# Reading the surface of thymidylate kinase with a minibinder

An arginine sits at the start of a helix, just past a small loop with back-to-back glycines. Around it lie acidic side chains, a strand and a second helix. This is our site on thymidylate kinase from Eubacteriales, an enzyme that phosphorylates thymidine monophosphate.

Target sequence: MKKGLFITIEGGDGVGKGTQVKFIQEYLLSQNIDYISLREPGGSRIGEAIREILLDKDNLNMTAEAELLLFNAGRAQLVEELVKPTIAKGTWVISDRFYDSSIAYQVGGRGLNERQAREIIEFACQGLEPDVTIYLDLSVDEAIKRREKREIETNTSEDRMELESTNFARRVRDKYLEIAASEPRVKTVDAGGSIQEVSSKIKEILDELIKDFRGGKL

The starting minibinder, 69 residues long: SMTDEELFDAQVDALRKFSNDYSNKDALVDIATLATKMSLPTKKEVIAYLKENGFSKDVIRLAKYFFFQ

In silico complex, binder last:
Amino acid sequence: MKKGLFITIEGGDGVGKGTQVKFIQEYLLSQNIDYISLREPGGSRIGEAIREILLDKDNLNMTAEAELLLFNAGRAQLVEELVKPTIAKGTWVISDRFYDSSIAYQVGGRGLNERQAREIIEFACQGLEPDVTIYLDLSVDEAIKRREKREIETNTSEDRMELESTNFARRVRDKYLEIAASEPRVKTVDAGGSIQEVSSKIKEILDELIKDFRGGKL
Amino acid sequence: SMTDEELFDAQVDALRKFSNDYSNKDALVDIATLATKMSLPTKKEVIAYLKENGFSKDVIRLAKYFFFQ
């Protein structure tokens, strides 16, 4: 049995990523593609414990280095316990964020040294790379408007990662754009249109992947 | 395709295997895979079953992670 595809979805806060992840899940189900969905941090017993530390607003004193190490500790567990075994069985993995988030947030946003961060990431990922990354791009101003609307409609509050400034968000987006420009696996999707317009672009990407997977090319 | 009842039974079995051995990667993959096929009512029924039958909070939290993304 051929390996399942490992697809990651990336984007800053407020880009509508959650809506599009649900679309991807529904579409793959409709196409009879076996898949699992995961998000970071989490997905293993240890990873869920790490998630509580990373997202707790009381941990505002967390250093950027600790933040990177905790994300990558959870990532190492997830890669070994869930992602690798899943793709080895021919099942796809759809991950809401993966290591590009660490580069965008901890290097771009927090200012950590990129070379050192990539060494940590490489160690945690144990040779695993996404087959395709769908990057949802949206201007920071529009992302802020969408996040504010979602918080009102869902009666939710910001977690520790969401409390950051507009300048932080711009640095994160700039880093994502840099990654997208340098990595052929990254497919940029303009998230500025309607939900349906964005979903249509993602469907085009998925249709090509499904065709290649079924044809034995991937 | 599997019925809701068949999915309920399969998911409880996978969760029990994982509860008995946290290193059981096959059980973990099964939990995650079955979750993508389950209806919301079936997901809620499984969570209730876990609470009523003495499953640990760690296992319940993990099930919720896969069920309610």

Every structure and binding verdict here comes from computation, and none from measurement.

That arginine is the target's Arg45. The binder's fourth helix lies against it and the loop at Gly42 to Ser44, while its second helix reaches from the target's Tyr35 to Lys89. Each mutant is built on, and compared with, the best design so far, which we call the incumbent.

## 1. L28F + D30L + F66G

The binder's Leu28 rests on the target's Glu81 and Leu82, and its Phe66 on Gly43 and Leu82. Asp30 has no steady partner. Should we expect these replacements to leave binding intact?

Prediction: no, it changes greatly for the worse. The mutant has no reliable docked position. Glycine removes a ring and tends to loosen helices, while Phe28 may crowd its neighbours, but the effects cannot be separated.

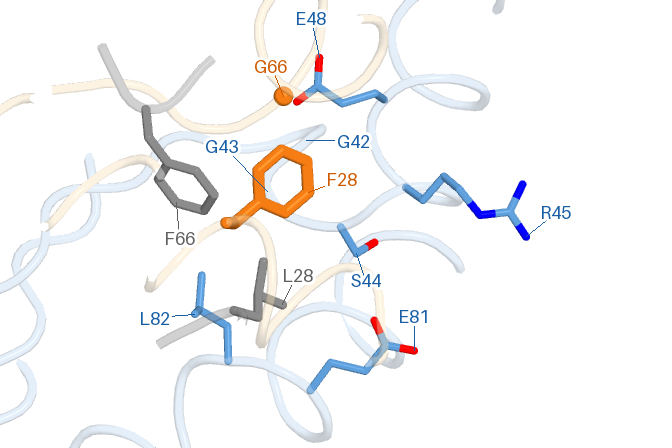
F66G and L28F overlaid on the incumbent's pose near the target's Gly43, Glu81 and Leu82, with old side chains gray, new ones orange and target residues blue. Each close-up shows one of several predicted models, with close polar atoms joined by dashes; only those that persist from model to model count as bonds in the text.

## 2. T33H + R61K

The binder's Thr33 only grazes the target's Tyr35, Ile36 and Thr91. Its Arg61 leans on Glu48 and forms a salt bridge with Glu52. Does this mutant retain less affinity?

Prediction: no, it holds more, and becomes the incumbent. His33 lies against the target's Asp34 and hydrogen-bonds to it, while Lys61 keeps the Glu52 bridge. Histidine's longer polar reach is a plausible reason, though either replacement could contribute.

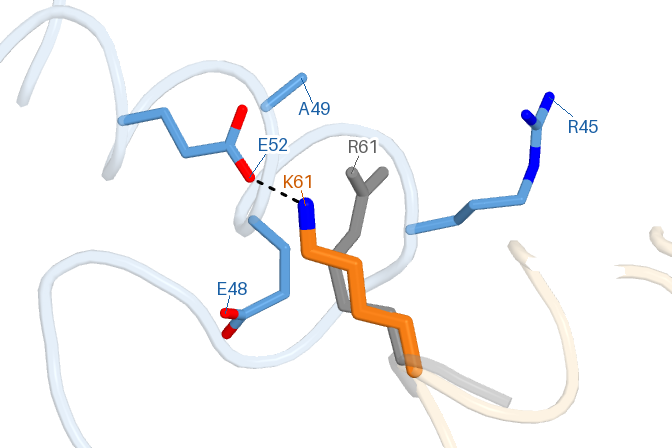
R61K beside the target's Arg45, Glu48 and Glu52.

## 3. P41E + F66H + Q69L

The binder's Pro41, in its third helix, has no lasting target contact. Phe66 touches the target's Leu82, and the terminal Gln69 hydrogen-bonds to the backbone of Ser37. Before we order this one, does it hurt binding?

Prediction: it actually helps, and all three replacements carry forward. His66 keeps the Leu82 contact and hydrogen-bonds to the target's Gly43 backbone, something a phenylalanine ring cannot do. Neither Glu41 nor Leu69 engages steadily, but the binder's Phe68 now settles on Ser37 and Arg39. The new bond and the rearranged tail may both matter.

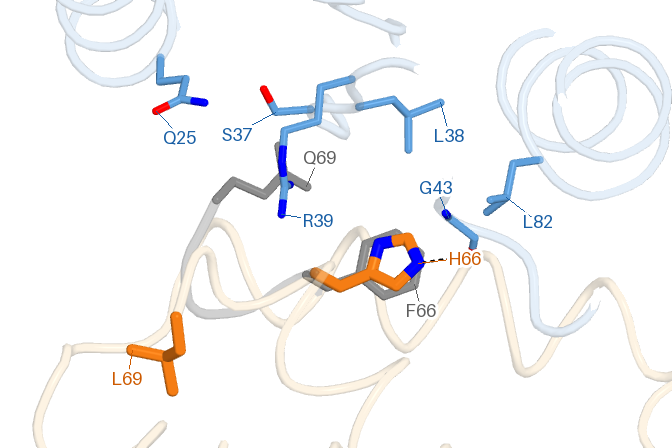
F66H and Q69L with the target's Ser37, Arg39, Gly43 and Leu82.

## 4. D26Y + V29Y + F68S

The binder's Asp26 pairs with the target's Lys89, Val29 nestles against Leu82, Pro85 and Thr86, and Phe68 covers Ser37 and Arg39. What is the expected outcome?

Prediction: likely much impaired. Tyr29 reaches the target's Thr86, Lys89 and Thr91, hydrogen-bonding to the last, but Tyr26 and Ser68 only brush their partners. The new contacts apparently cannot offset a lost charge pair and a lost ring.

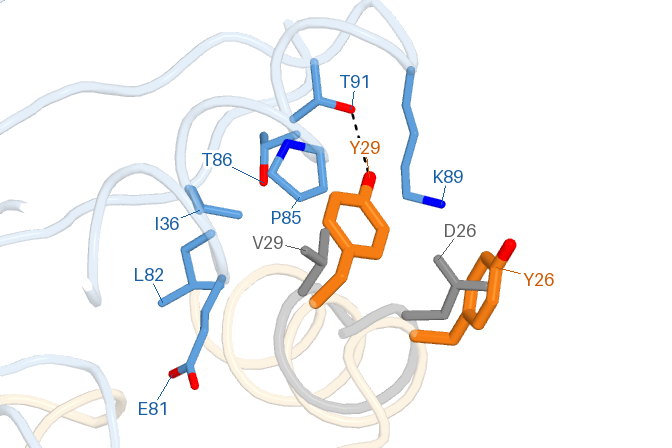
V29Y and D26Y near the target's Pro85, Thr86, Lys89 and Thr91.

## 5. D30Q + L62V + Y65R

The binder's Asp30 skims the target's Lys89, and Leu62 sits on Gly43 and Ser44. Tyr65 hydrogen-bonds with the Arg39 backbone and lies across Gly42, Gly43 and Glu48. Will binding stay intact?

Prediction: no, it gets far worse, with no convincing complex. Losing Tyr65 is a natural suspect, since glycines expose backbone that a flat ring can cover closely. The other replacements may share the blame.

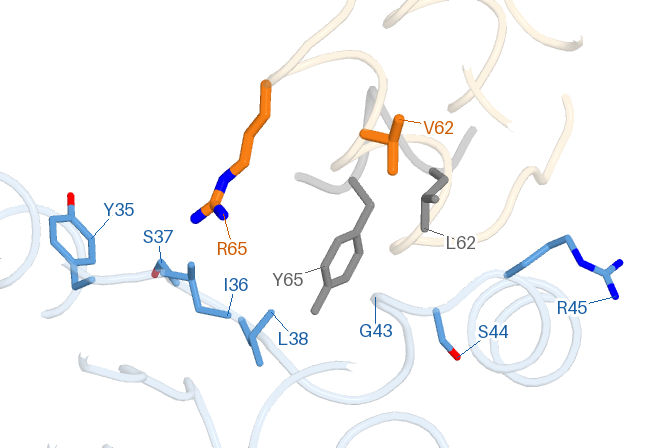
Y65R and L62V overlaid on the incumbent's pose, with the target's Ser37, Gly43, Ser44 and Arg45.

## 6. L28G + Y65K

The binder's Leu28 contacts the target's Glu81 and Leu82, while Tyr65 spans Arg39, the glycine loop and Glu48. Does the mutant keep less affinity?

Prediction: yes, far less. No dependable pose emerges. Glycine strips away the packing from position 28, and lysine, like arginine, seems a poor substitute for Tyr65 despite the target's nearby Glu48.

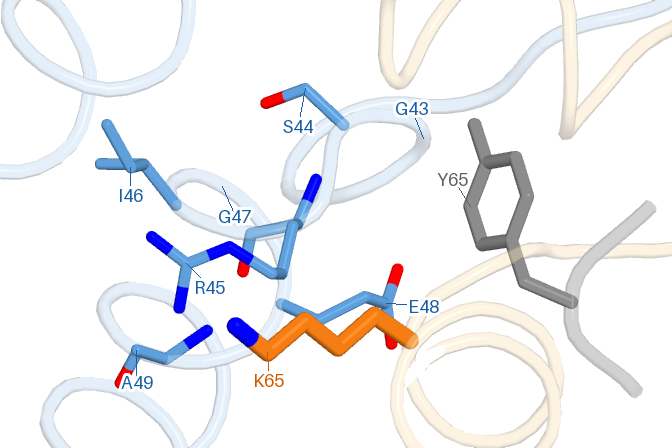
Y65K overlaid on the incumbent's pose, near the target's Gly43, Arg45 and Glu48.

## 7. T36Y + F68S

The binder's Thr36 touches the target's Tyr35, and Phe68 lies over Ser37 and Arg39. Would ordering this pair cost us binding?

Prediction: yes, binding suffers badly. Tyr36 adds contact with the target's Leu29 and a hydrogen bond to Asp34, but Ser68 finds no steady partner. The binder's Val29 and His66 also lose packing. The missing ring may be responsible, or the bulky tyrosine may shift the binder.

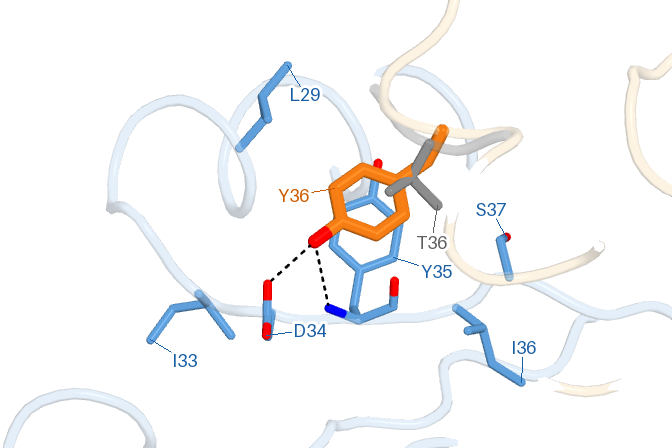
T36Y among the target's Leu29, Asp34 and Tyr35.

## 8. D26Q + F68Q

The binder's Asp26 forms a salt bridge with the target's Lys89, and Phe68 rests on Ser37 and Arg39. How should this mutant compare with the incumbent?

Prediction: likely far weaker. Both glutamines make only glancing contact, and the binder's His66 slips off the target's Leu82. Glutamine offers neither a negative charge nor a broad ring, which probably costs the binder on both sides of the site.

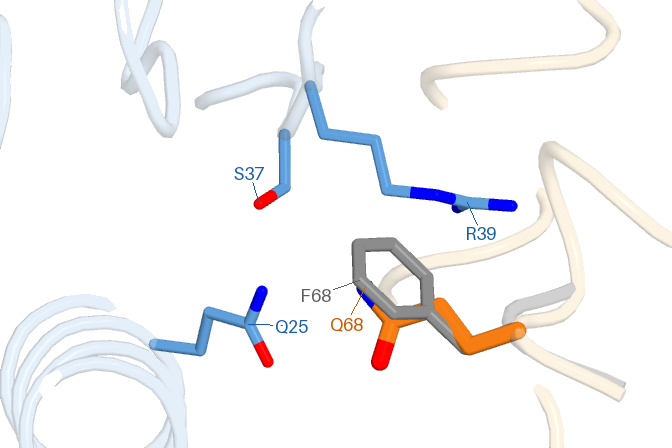
F68Q beside the target's Gln25, Ser37 and Arg39.

## 9. L28K + K37R + D58A

The binder's Leu28 sits against the target's Glu81 and Leu82. Its Lys37 pairs with Asp34, and its Asp58 with Arg45. Should we expect binding to change?

Prediction: yes, sharply for the worse. The model cannot place this mutant with confidence. Arg37 conserves a charge, but Ala58 removes one and Lys28 brings one to a partly greasy patch, making those two the likelier causes.

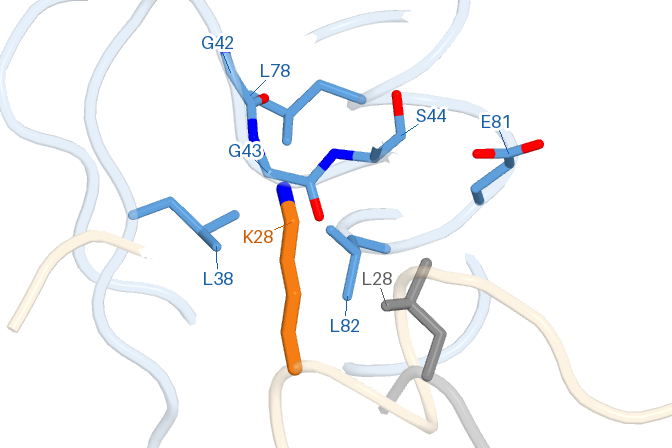
L28K overlaid on the incumbent's pose, near the target's Ser44, Glu81 and Leu82.

## 10. K25N + D26Q

The binder's Lys25 bridges to the target's Glu80 and touches Glu81, while Asp26 bridges to Lys89. Is less affinity retained?

Prediction: yes, much less, and the docking is uncertain. Both amides remain polar but are uncharged, suggesting that this target helix calls for complementary charges.

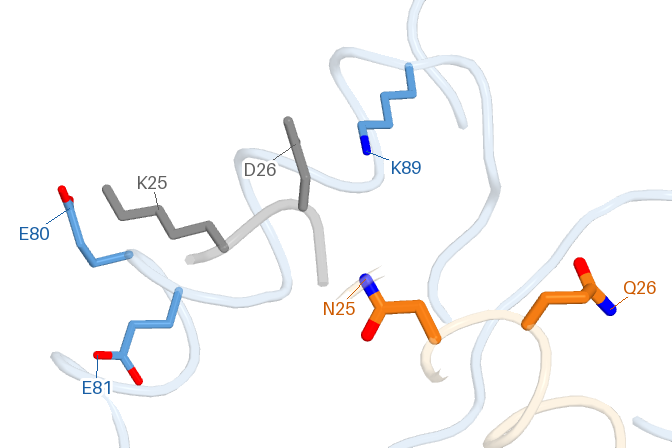
K25N and D26Q overlaid on the incumbent's pose, with the target's Glu80, Glu81 and Lys89.

## 11. Y22L + F68L

The binder's Tyr22, in a loop, leans on the target's Arg45, and Phe68 covers Ser37 and Arg39. Before this goes on the order sheet, does it hurt?

Prediction: yes, binding suffers. Leu22 still contacts Arg45, but Leu68 merely grazes the target's Gln25 and Arg39. Hydrophobicity alone seems insufficient at position 68, where a flat face may fit better.

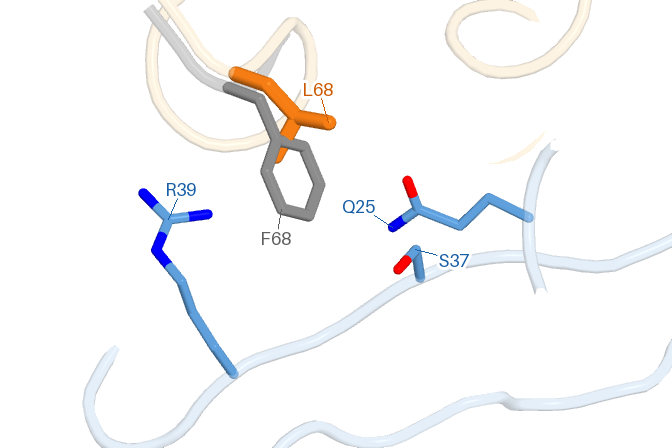
F68L with the target's Gln25, Ser37 and Arg39.

## 12. K61R + L62F + F68M

The binder's Lys61 pairs with the target's Glu52, Leu62 contacts Gly43 and Ser44, and Phe68 contacts Ser37 and Arg39. What outcome is expected?

Prediction: likely severely impaired. Arg61 loses the bridge, Phe62 keeps only Ser44, and Met68 keeps only Ser37. The binder's Tyr65 also loses a backbone hydrogen bond to Arg39. Since arginine reached Glu52 in the starting design, the larger Phe62 may be displacing the helix.

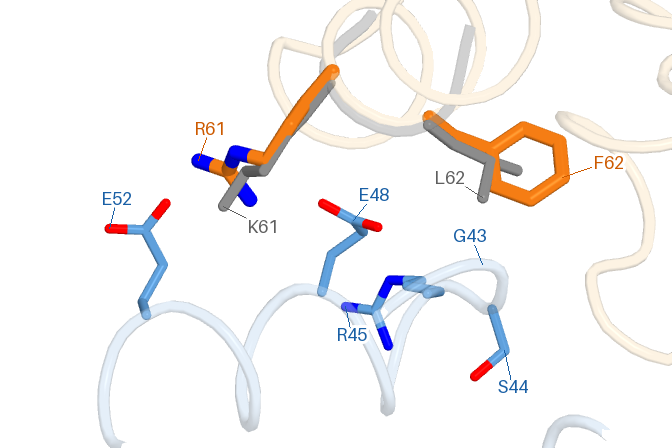
L62F and K61R near the target's Ser44, Glu48 and Glu52.

## 13. Y22Q + L62I + F68Y

The binder's Tyr22 rests on the target's Arg45, Leu62 on the glycine loop, and Phe68 on Ser37 and Arg39. Do these replacements change binding?

Prediction: they leave it about intact, and the incumbent stays. Gln22 hydrogen-bonds to Arg45, and Ile62 holds Ser44. Tyr68 preserves the ring's packing and adds hydrogen bonding to Ser37. Keeping an aromatic residue there plausibly explains the tolerance, though gains and losses could be cancelling.

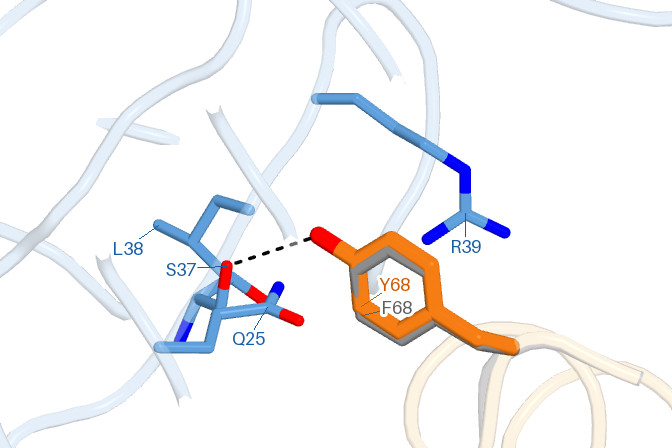
F68Y beside the target's Ser37, Leu38 and Arg39.

## 14. S1M + H66F

The binder's Ser1 makes no steady target contact. His66 touches the target's Gly43 and Leu82 and hydrogen-bonds to the Gly43 backbone. Does this mutant hold less affinity?

Prediction: yes, it retains less. Phe66 touches the same residues without the hydrogen bond, and the binder's Phe68 loses Arg39. With Met1 also lacking steady contacts, this is our clearest suggestion that histidine's polar ring matters.

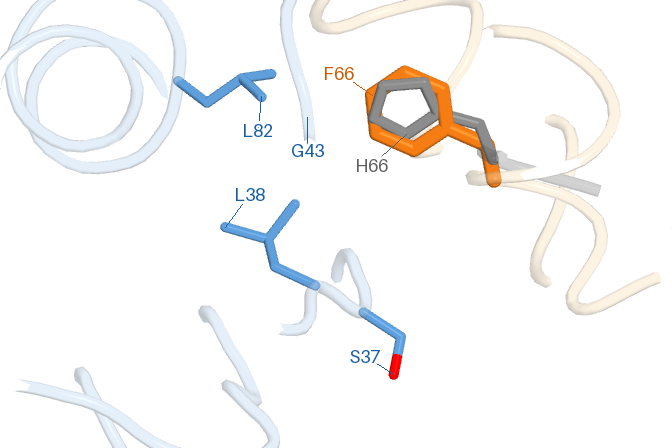
H66F with the target's Leu38, Gly43 and Leu82.

## 15. Y22D + H66I + F68T

The binder's Tyr22 contacts the target's Arg45, His66 links Gly43 and Leu82, and Phe68 lies on Ser37 and Arg39. Would this order set binding back?

Prediction: yes, heavily. No credible bound arrangement appears. Asp22 could in principle pair with Arg45, but Ile66 cannot offer a side-chain hydrogen bond and Thr68 has little surface, which probably outweighs any attraction.

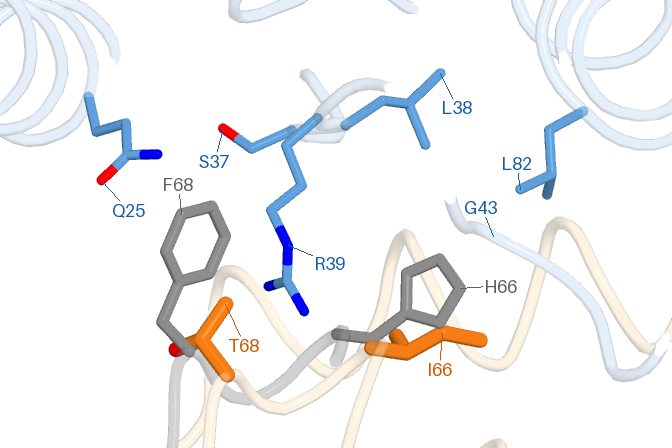
H66I and F68T near the target's Ser37, Arg39, Gly43 and Leu82.

## 16. L28F + L62V

The binder's Leu28 meets the target's Glu81 and Leu82, while Leu62 meets Gly43 and Ser44. How is the mutant expected to fare?

Prediction: likely far below the incumbent. Phe28 keeps its partners and adds the target's Ser44, while Val62 touches Arg45 instead of the loop. The binder's His66 loses its packing on Gly43 and Leu82. Enlarging one leucine and shrinking the other seems to upset a shared fit.

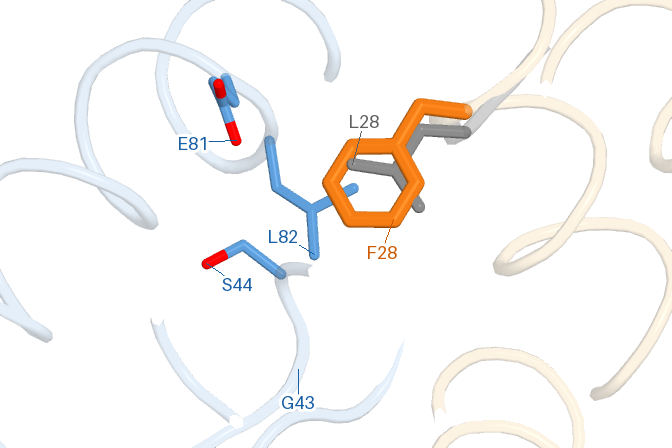
L28F among the target's Gly43, Ser44, Glu81 and Leu82.

## What this target wants

The best design is mutant 3, carrying T33H + P41E + R61K + F66H + Q69L. It is predicted to bind far better than the start, with a confidently modelled interface.

Final sequence: SMTDEELFDAQVDALRKFSNDYSNKDALVDIAHLATKMSLETKKEVIAYLKENGFSKDVIKLAKYHFFL

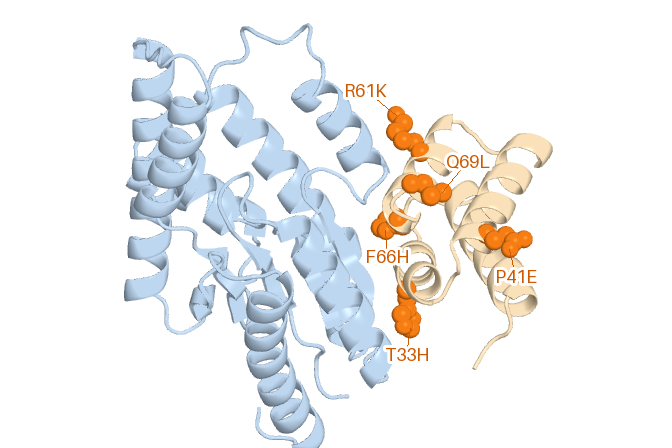
The whole final complex, with the target pale blue, the binder pale orange and side chains that differ from the start as orange spheres.

The predictions favor rings along the target's strand and glycine loop: binder Tyr65 across Arg39, Gly42 and Gly43, His66 hydrogen-bonded to Gly43, and phenylalanine or tyrosine at 68 over Ser37 and Arg39. Beside them, they favor moderate aliphatic side chains at binder positions 28, 29 and 62, with isoleucine apparently tolerated at 62.

Around the edge, the preferred design matches charges: binder Lys25, Asp26, Lys37, Asp58 and Lys61 meet target Glu80, Lys89, Asp34, Arg45 and Glu52, respectively. The binder's His33 adds a hydrogen bond to Asp34, and its position 22 appears to accept glutamine as well as tyrosine.

The predictions argue against neutralizing the binder's charges at 25, 26 and 58, resizing Leu28, putting a basic residue at 65, or giving up the ring at 68. Because every mutant combines replacements, each of these preferences remains an inference.